# Antibody substitutions against a PadR regulator

The target is the transcription regulator PadR N-terminal domain-containing protein from Actinomycetes.

Target sequence: MHGRELRGLLHPFLLLLILERPGHGYDLIDRLRAMGMPDVEPGHVYRVLRGLERDRSVISVWETTGAGPARRCYELTAKGRHDLRSWTVRLAQLDQVIGACLRRAAGAFEGTRAGHPERYAAARH

Starting antibody Fv, numbered sequentially along each chain: VH: QVQLVQSGAEVKKPGASVKVSCKASGYTFTDYDINWMRQAPGQGLEWMGWITPSSGSTTYADKFQGRVTFTLDTSISTAYMELSRLRSDDTAVYYCARASDSLSGFDYWGQGTLVTVSS VL: DVVMTQSPLSLPVTLGQPASISCRSSQSLLLSIGFNKLHWYLQKPGQSPQLLIYLASNRFSGVPDRFSGSGSGTDFTLKISRVEAEDVGVYYCMQDYELPFTFGQGTKLEIK

Here is the predicted structure of the unmutated complex.
Amino acid sequence: MHGRELRGLLHPFLLLLILERPGHGYDLIDRLRAMGMPDVEPGHVYRVLRGLERDRSVISVWETTGAGPARRCYELTAKGRHDLRSWTVRLAQLDQVIGACLRRAAGAFEGTRAGHPERYAAARH
Amino acid sequence: QVQLVQSGAEVKKPGASVKVSCKASGYTFTDYDINWMRQAPGQGLEWMGWITPSSGSTTYADKFQGRVTFTLDTSISTAYMELSRLRSDDTAVYYCARASDSLSGFDYWGQGTLVTVSS
Amino acid sequence: DVVMTQSPLSLPVTLGQPASISCRSSQSLLLSIGFNKLHWYLQKPGQSPQLLIYLASNRFSGVPDRFSGSGSGTDFTLKISRVEAEDVGVYYCMQDYELPFTFGQGTKLEIK
């Protein structure tokens, strides 16, 4: 799966990952890659995160637990949770369109397999 | 020093519209969201929604969806709330309030604007 | 919607005595990063609400230290260690964890 096909979905994917577990930037990048975006650029992810924070969809706080240096951790706001819910409606619609596309393509390939006019006429039903 | 100053009281008839202004000073206007609340006489507080000045994004409570519009004029650090198709039960004091960086609630409030809807 | 329930709704108090107000939410207000999205406001007679306590337990700037907030999750308490005449008004809790933001019914504190 190419990361470019999913590039328009980076906003809802980040909101989802943060909802499931708050995390710092590198953690979120690793999780995006595991989710199906192996080619995602870190600079792009941080730009989207900054935009989400400016728009009040996420907040960042310093995580001070553990032995390492303090790290910037992202958490959803009430707006971020609301926005993600809106995205789930849109994602369900997209899934429905993709499914329809796949079914129509399968039907069209079956209709052309024999190459006969009779088969073409039958596929018109 | 942070201050939100609202427009003055209004008397309206049913079916009309009202537009309340909220002028901000003492901070960077685009860093904070503006929330709108109302309080009917002798009643508690009701959240109506908010606008994010940095993006212009709005969110309305379902109860007000379709009747309320939030707008901005960032050149004068002012937010507006317009409520249409007024009814007598829209009589209330309307407040704007600033929301800080999404960790705390509403840290500064305007003085309130009484809107009276009389039949 | 998250329902916020305050108790008591009316609170007559003798000057100099402590006061306690309870606020209960219909769902947890605790973020996974450890903050409770619960705030307390005071509306003095004829005034707009003013922030007293944010994130359940933090006093806002200029709020006297006789005010304190405690609790977590669904149960929260505002305490006034020694009530003064200027504390008269209606106290509201409010949650901003989930949309729509919702307030408690208010607790009217008055001097008896």

Every structure here, and every gain, loss or neutral effect, is computed rather than measured.

## Light E98Y

Q: If the light E98Y variant were made, would it gain or lose grip on the target?

A: Its grip is predicted to loosen greatly. In the starting design, light Glu98 in CDR-L3 forms salt bridges with target Arg81 and Arg85. With tyrosine, the antibody cannot be placed reliably on the target. Losing a negative charge beside two arginines is a plausible cause. The starting design remains the parent sequence, on which the next variant is built.

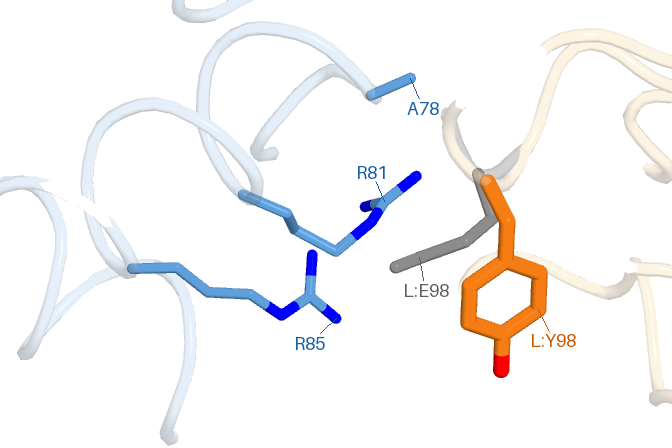
Light E98Y laid onto the parent's pose, with the old side chain gray, the new one orange, and target Ala78, Arg81 and Arg85 blue. In every panel, a dashed line is a polar contact in that particular model; the discussion ignores those that don't recur across predictions.

## Light S32R

Q: What happens to binding when the antibody carries light S32R?

A: Predicted binding improves. Light Ser32 in CDR-L1 rests against Pro22 in a target loop. Arginine keeps that contact and adds a hydrogen bond from its own backbone to target Glu75. That bond needs no particular side chain, so the benefit may owe more to a long, positive group near the acidic glutamate. S32R joins the parent sequence.

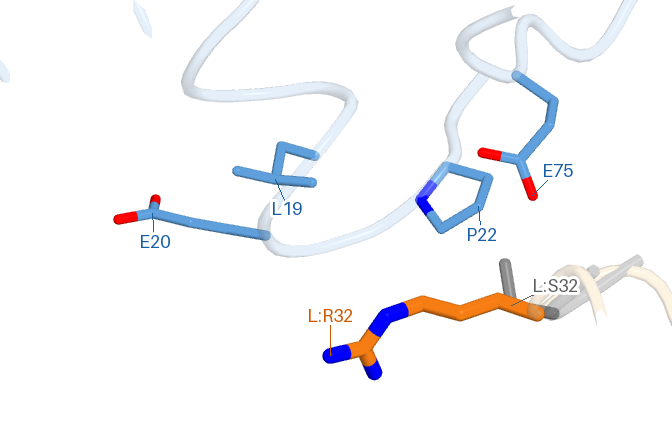
Light S32R with target Leu19, Glu20, Pro22 and Glu75.

## Light Y97L

Q: How does the light Y97L variant bind compared with the parent sequence?

A: It is predicted to bind far more weakly. Light Tyr97 in CDR-L3 lies against Arg81 on a target helix and hydrogen-bonds to it through the antibody backbone. Leucine only grazes target Ala78 and Arg81, suggesting that the aromatic residue helps seat this loop. New contacts elsewhere, from heavy Thr52, heavy Thr59 and light Phe35, do not compensate. Tyrosine stays.

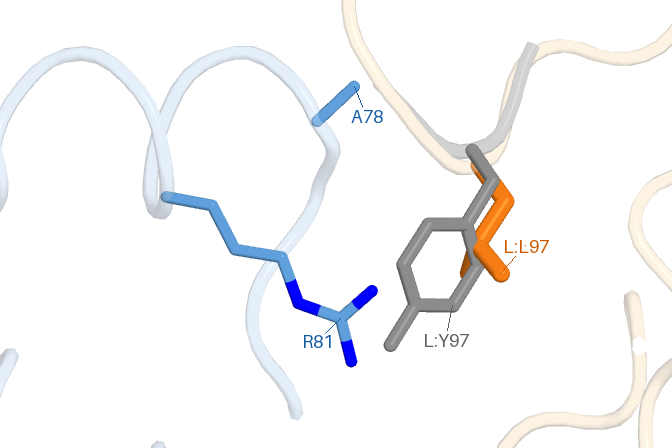
Light Y97L with target Ala78 and Arg81.

## Heavy L103I

Q: Does heavy L103I improve, impair or maintain binding?

A: It is expected to maintain binding. Heavy Leu103 in CDR-H3 touches Ile59 on a target strand, whereas isoleucine finds no lasting contact. Meanwhile, light Ile33 reaches target Ile59, and light Arg32 gains a salt bridge to target Glu75 and a hydrogen bond to the backbone of target Ile18. Either these offset the loss or the leucine contact is worth little. The parent sequence is unchanged.

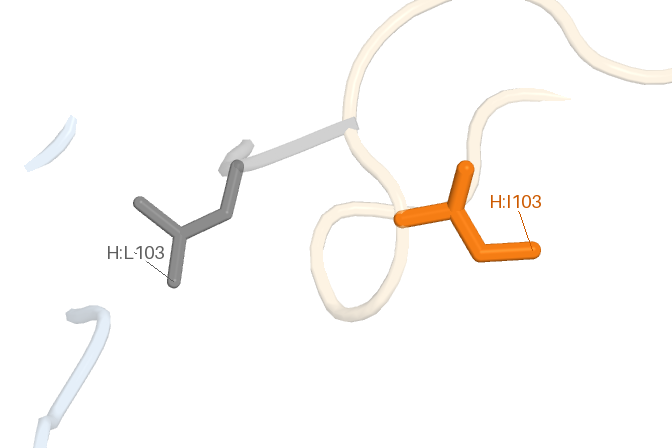
Heavy L103I, with the parent laid onto the new pose and no target residue near enough to draw.

## Light L31D

Q: Could you tell me whether light L31D tends to improve or spoil binding?

A: It is predicted to spoil binding badly. Light Leu31 in CDR-L1 sits against target Glu75, and the aspartate variant has no trustworthy bound arrangement. Leucine can cover the carbon portion of a glutamate side chain, while aspartate would probably bring two negative charges together. Leucine stays.

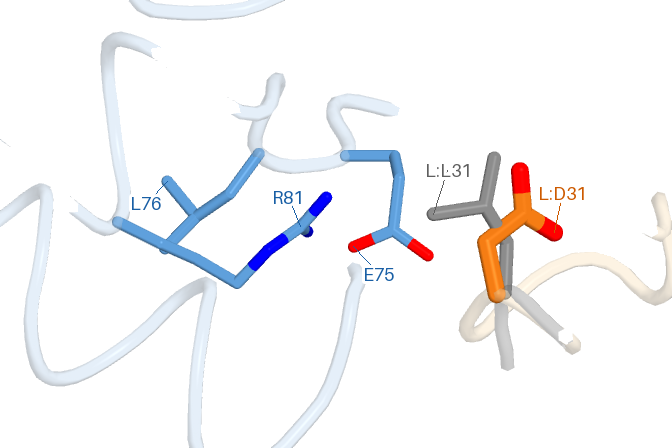
Light L31D laid onto the parent's pose, with target Glu75, Leu76 and Arg81.

## Light L99S

Q: If the light L99S variant were made, would its grip tighten or loosen?

A: Its modelled grip loosens sharply. Light Leu99 in CDR-L3 nestles against Ala78, Lys79 and His82 on the target helix. With serine, how the antibody sits becomes uncertain. A small polar side chain probably cannot replace the nonpolar surface that leucine buries there. The substitution is dropped.

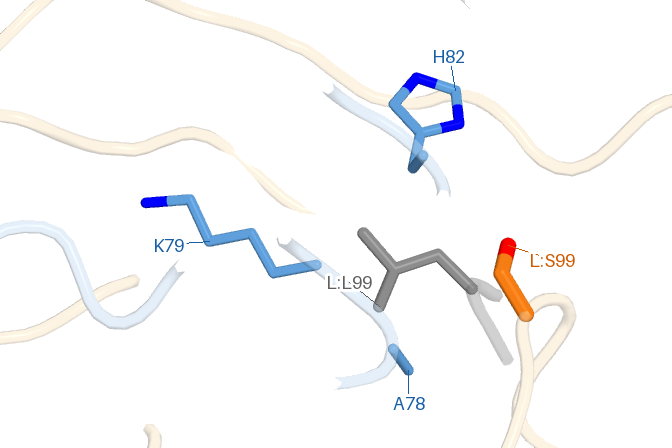
Light L99S with target Ala78, Lys79 and His82.

## Light I33L

Q: What happens to binding when the antibody carries light I33L?

A: Predicted binding stays about level. Light Ile33 in CDR-L1 contacts target Pro22, Val61 and Glu75. Leucine keeps these, adding contact with target Cys73 and a backbone hydrogen bond to Glu75, while light Phe35 reaches target Val61. The extra contacts bring no clear advantage, and either similarly sized hydrophobic residue seems to suit this patch. The parent sequence keeps isoleucine.

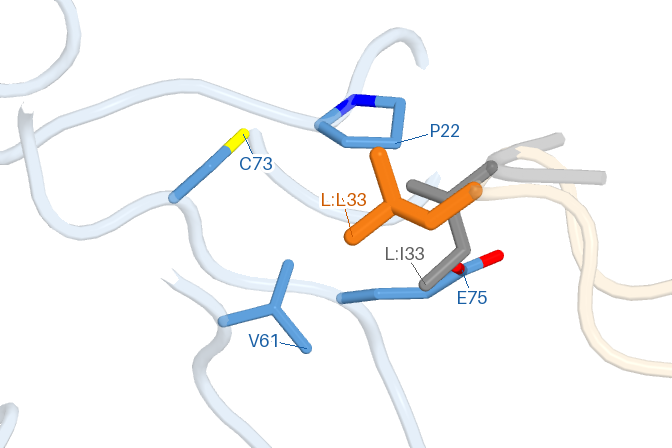
Light I33L with target Pro22, Val61, Cys73 and Glu75.

## Light F35L

Q: How does the light F35L variant bind compared with the parent sequence?

A: It is predicted to bind more tightly. Light Phe35 in CDR-L1 has no stable target contact in the parent, but leucine settles against the target strand at Ile59 and Val61. Its smaller, branched shape may fit these aliphatic residues better than a flat ring.

Elsewhere, target Lys79 gains a salt bridge from heavy Asp33 and a hydrogen bond from heavy Thr52, and heavy Thr59 meets target His82. Light Tyr97 stops packing against target Arg81, so that particular contact appears dispensable. F35L joins S32R in the parent sequence.

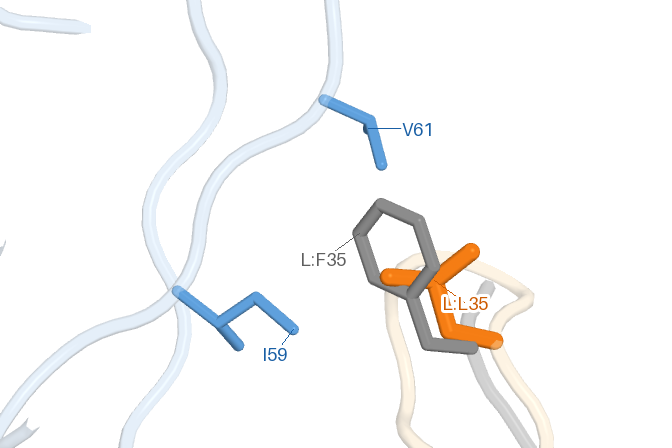
Light F35L, with the parent laid onto the new pose, beside target Ile59 and Val61.

## Light R32A

Q: Does light R32A improve, impair or maintain binding?

A: It is expected to impair binding severely. In the current parent, light Arg32 hydrogen-bonds to the backbone of target Ile18 and Leu19, lies against target Pro22 and Glu75, and forms a salt bridge with the latter. Alanine retains only the Pro22 contact and the bond from its own backbone to Glu75. Light Ile33 and Leu35 also lose some packing, although light Phe101 gains contact with target Ala78. Arginine's reach and charge appear to be what matter, and it stays.

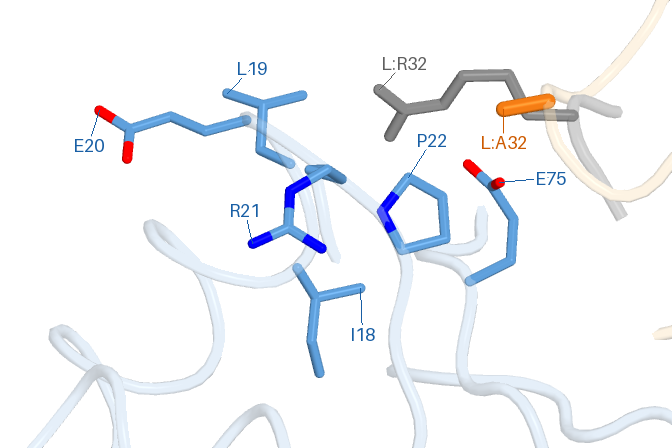
Light R32A with target Ile18, Leu19, Glu20, Arg21, Pro22 and Glu75.

## Light R32S

Q: Could you tell me whether light R32S tends to improve or spoil binding?

A: It spoils predicted binding by a wide margin. Serine, the starting residue, still touches target Pro22 and hydrogen-bonds to target Glu75, but lacks arginine's salt bridge and its bonds to the target backbone. The contacts of heavy Asp33 and Thr52 with target Lys79, and of heavy Thr59 with target His82, also disappear. Light Tyr97 regains its packing against target Arg81. Arginine may therefore help position the whole Fv, and it is retained.

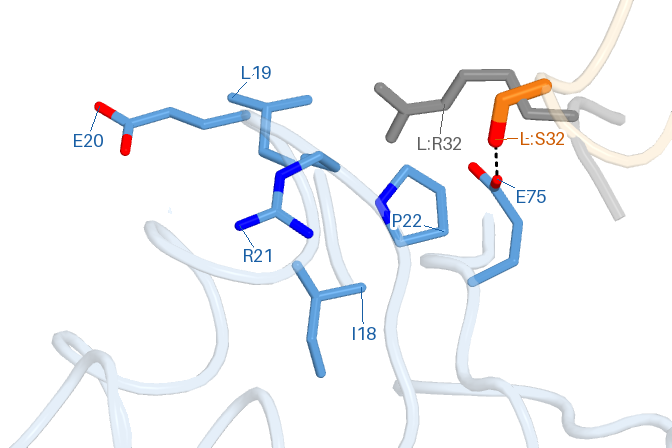
Light R32S with target Ile18, Leu19, Glu20, Arg21, Pro22 and Glu75.

## Light L35P

Q: If the light L35P variant were made, how would its grip change?

A: Its computed grip loosens. Proline gives up light Leu35's contacts with target Ile59 and Val61. Heavy Asp31 also loses its backbone bond to target Arg56, and heavy Asp33 and Thr52 lose their bonds to target Lys79. Proline is probably too short to reach the strand, and its rigid backbone may reshape CDR-L1. Leucine stays.

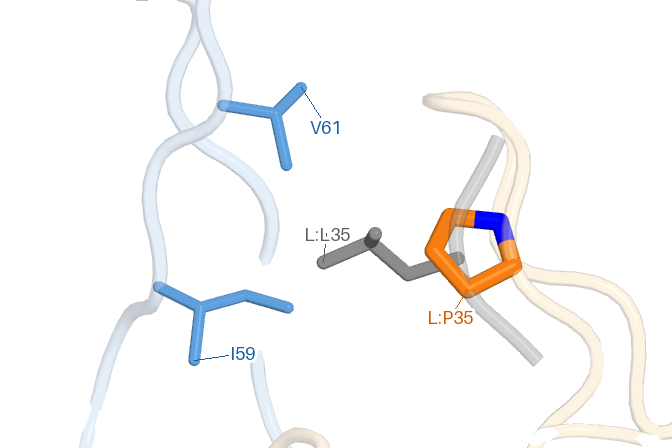
Light L35P with target Ile59 and Val61.

## Heavy L103G

Q: What happens to binding when the antibody carries heavy L103G?

A: Predicted binding improves. Heavy Leu103's contact with target Ile59 goes, and glycine merely brushes target Arg56. However, light Leu55 in CDR-L2 now meets target Ile59, and light Ile33 gains a backbone hydrogen bond to target Glu75. Since the bulky isoleucine is neutral here, removing bulk or adding flexibility may let the light chain settle closer. L103G joins the parent sequence.

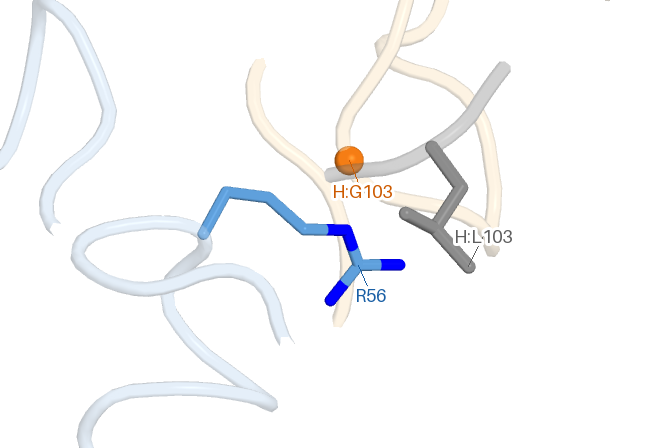
Heavy L103G, with the parent laid onto the new pose, beside target Arg56.

## Heavy W50Y

Q: How does the heavy W50Y variant bind compared with the parent sequence?

A: It is predicted to bind much as the parent does. Heavy Trp50 in CDR-H2 lies against target Lys79, and so does tyrosine. Either aromatic face seems sufficient to support the lysine's carbon chain. Tryptophan is kept.

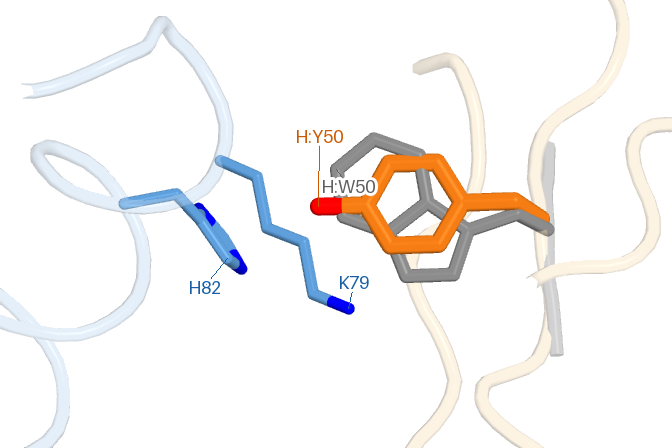
Heavy W50Y with target Lys79 and His82.

## Heavy D101E

Q: Does heavy D101E improve, impair or maintain binding?

A: It roughly maintains modelled binding. Heavy Asp101 in CDR-H3 forms a salt bridge with Arg56 in a target loop, while the longer glutamate hardly engages it. The bridge may contribute little, or keeping a negative charge nearby may be enough; the contacts do not settle which. Aspartate stays.

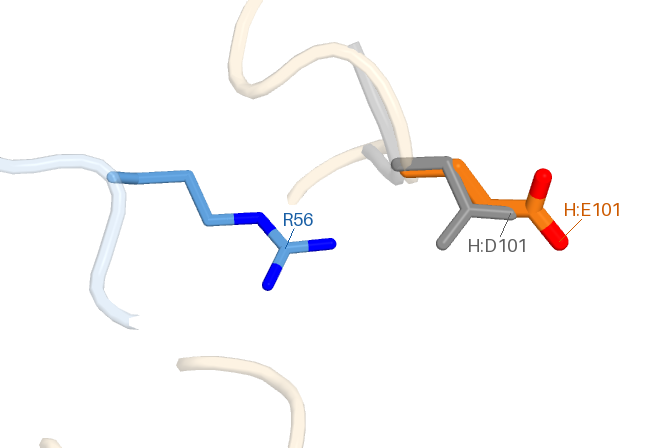
Heavy D101E with target Arg56.

## Light F101P

Q: Could you tell me whether light F101P tends to improve or spoil binding?

A: It is predicted to spoil it. Light Phe101 in CDR-L3 only skims target Ala78, and proline makes no persistent contact. Heavy Thr59 loses its packing against target His82, while light Glu98 gains a salt bridge to target Arg81. This exchange does not clearly explain the decline; phenylalanine may instead support the loop's shape. The substitution is dropped.

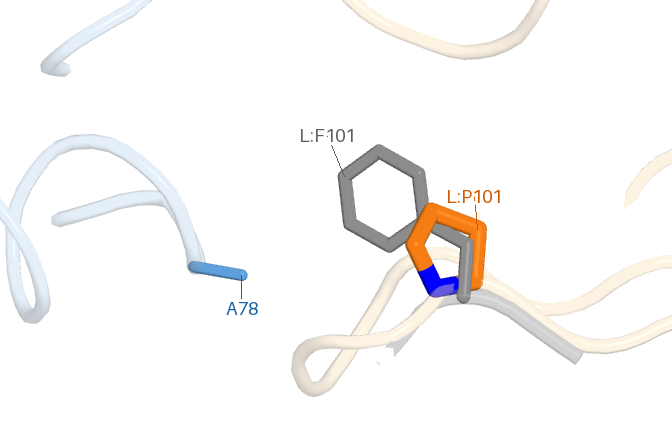
Light F101P with target Ala78.

## Light S32R/F35L with heavy L103G

The best design overall carries these three substitutions: VH: QVQLVQSGAEVKKPGASVKVSCKASGYTFTDYDINWMRQAPGQGLEWMGWITPSSGSTTYADKFQGRVTFTLDTSISTAYMELSRLRSDDTAVYYCARASDSGSGFDYWGQGTLVTVSS VL: DVVMTQSPLSLPVTLGQPASISCRSSQSLLLRIGLNKLHWYLQKPGQSPQLLIYLASNRFSGVPDRFSGSGSGTDFTLKISRVEAEDVGVYYCMQDYELPFTFGQGTKLEIK

It is predicted to bind far better than the starting design, with moderate confidence in the modelled interface.

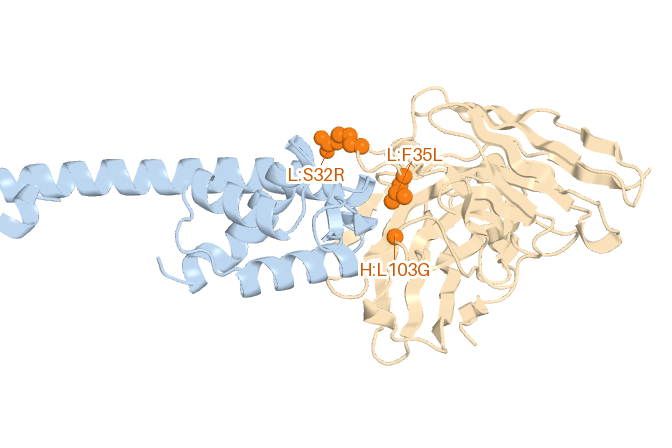
The final complex, with the target pale blue, the antibody pale orange, and light S32R/F35L and heavy L103G marked by orange spheres.

## What the predictions favor for this target

In CDR-L1, the predictions favor arginine at light 32, long enough to reach the target backbone near Leu19 and charged to pair with target Glu75. Around it they favor aliphatic side chains: leucine at light 31, isoleucine or leucine at light 33, and leucine at light 35, covering the target strands at Ile59, Val61 and Glu75.

Along the target helix from Ala78 to His82, they favor keeping light Tyr97 and the hydrophobic light Leu99. Light Glu98 is preferred to tyrosine, although its salt bridges are absent from the final model. Target Lys79 accepts tryptophan or tyrosine at heavy 50, with heavy Asp33 and Thr52 as polar partners that are not themselves varied. Near target Arg56, either acidic residue serves at heavy 101, and glycine is preferred to a bulky residue at heavy 103.

The predictions argue against shortening light Arg32, placing an acid at light 31, exchanging light Tyr97 for leucine, making light 99 small and polar, or putting proline at light 35 or 101.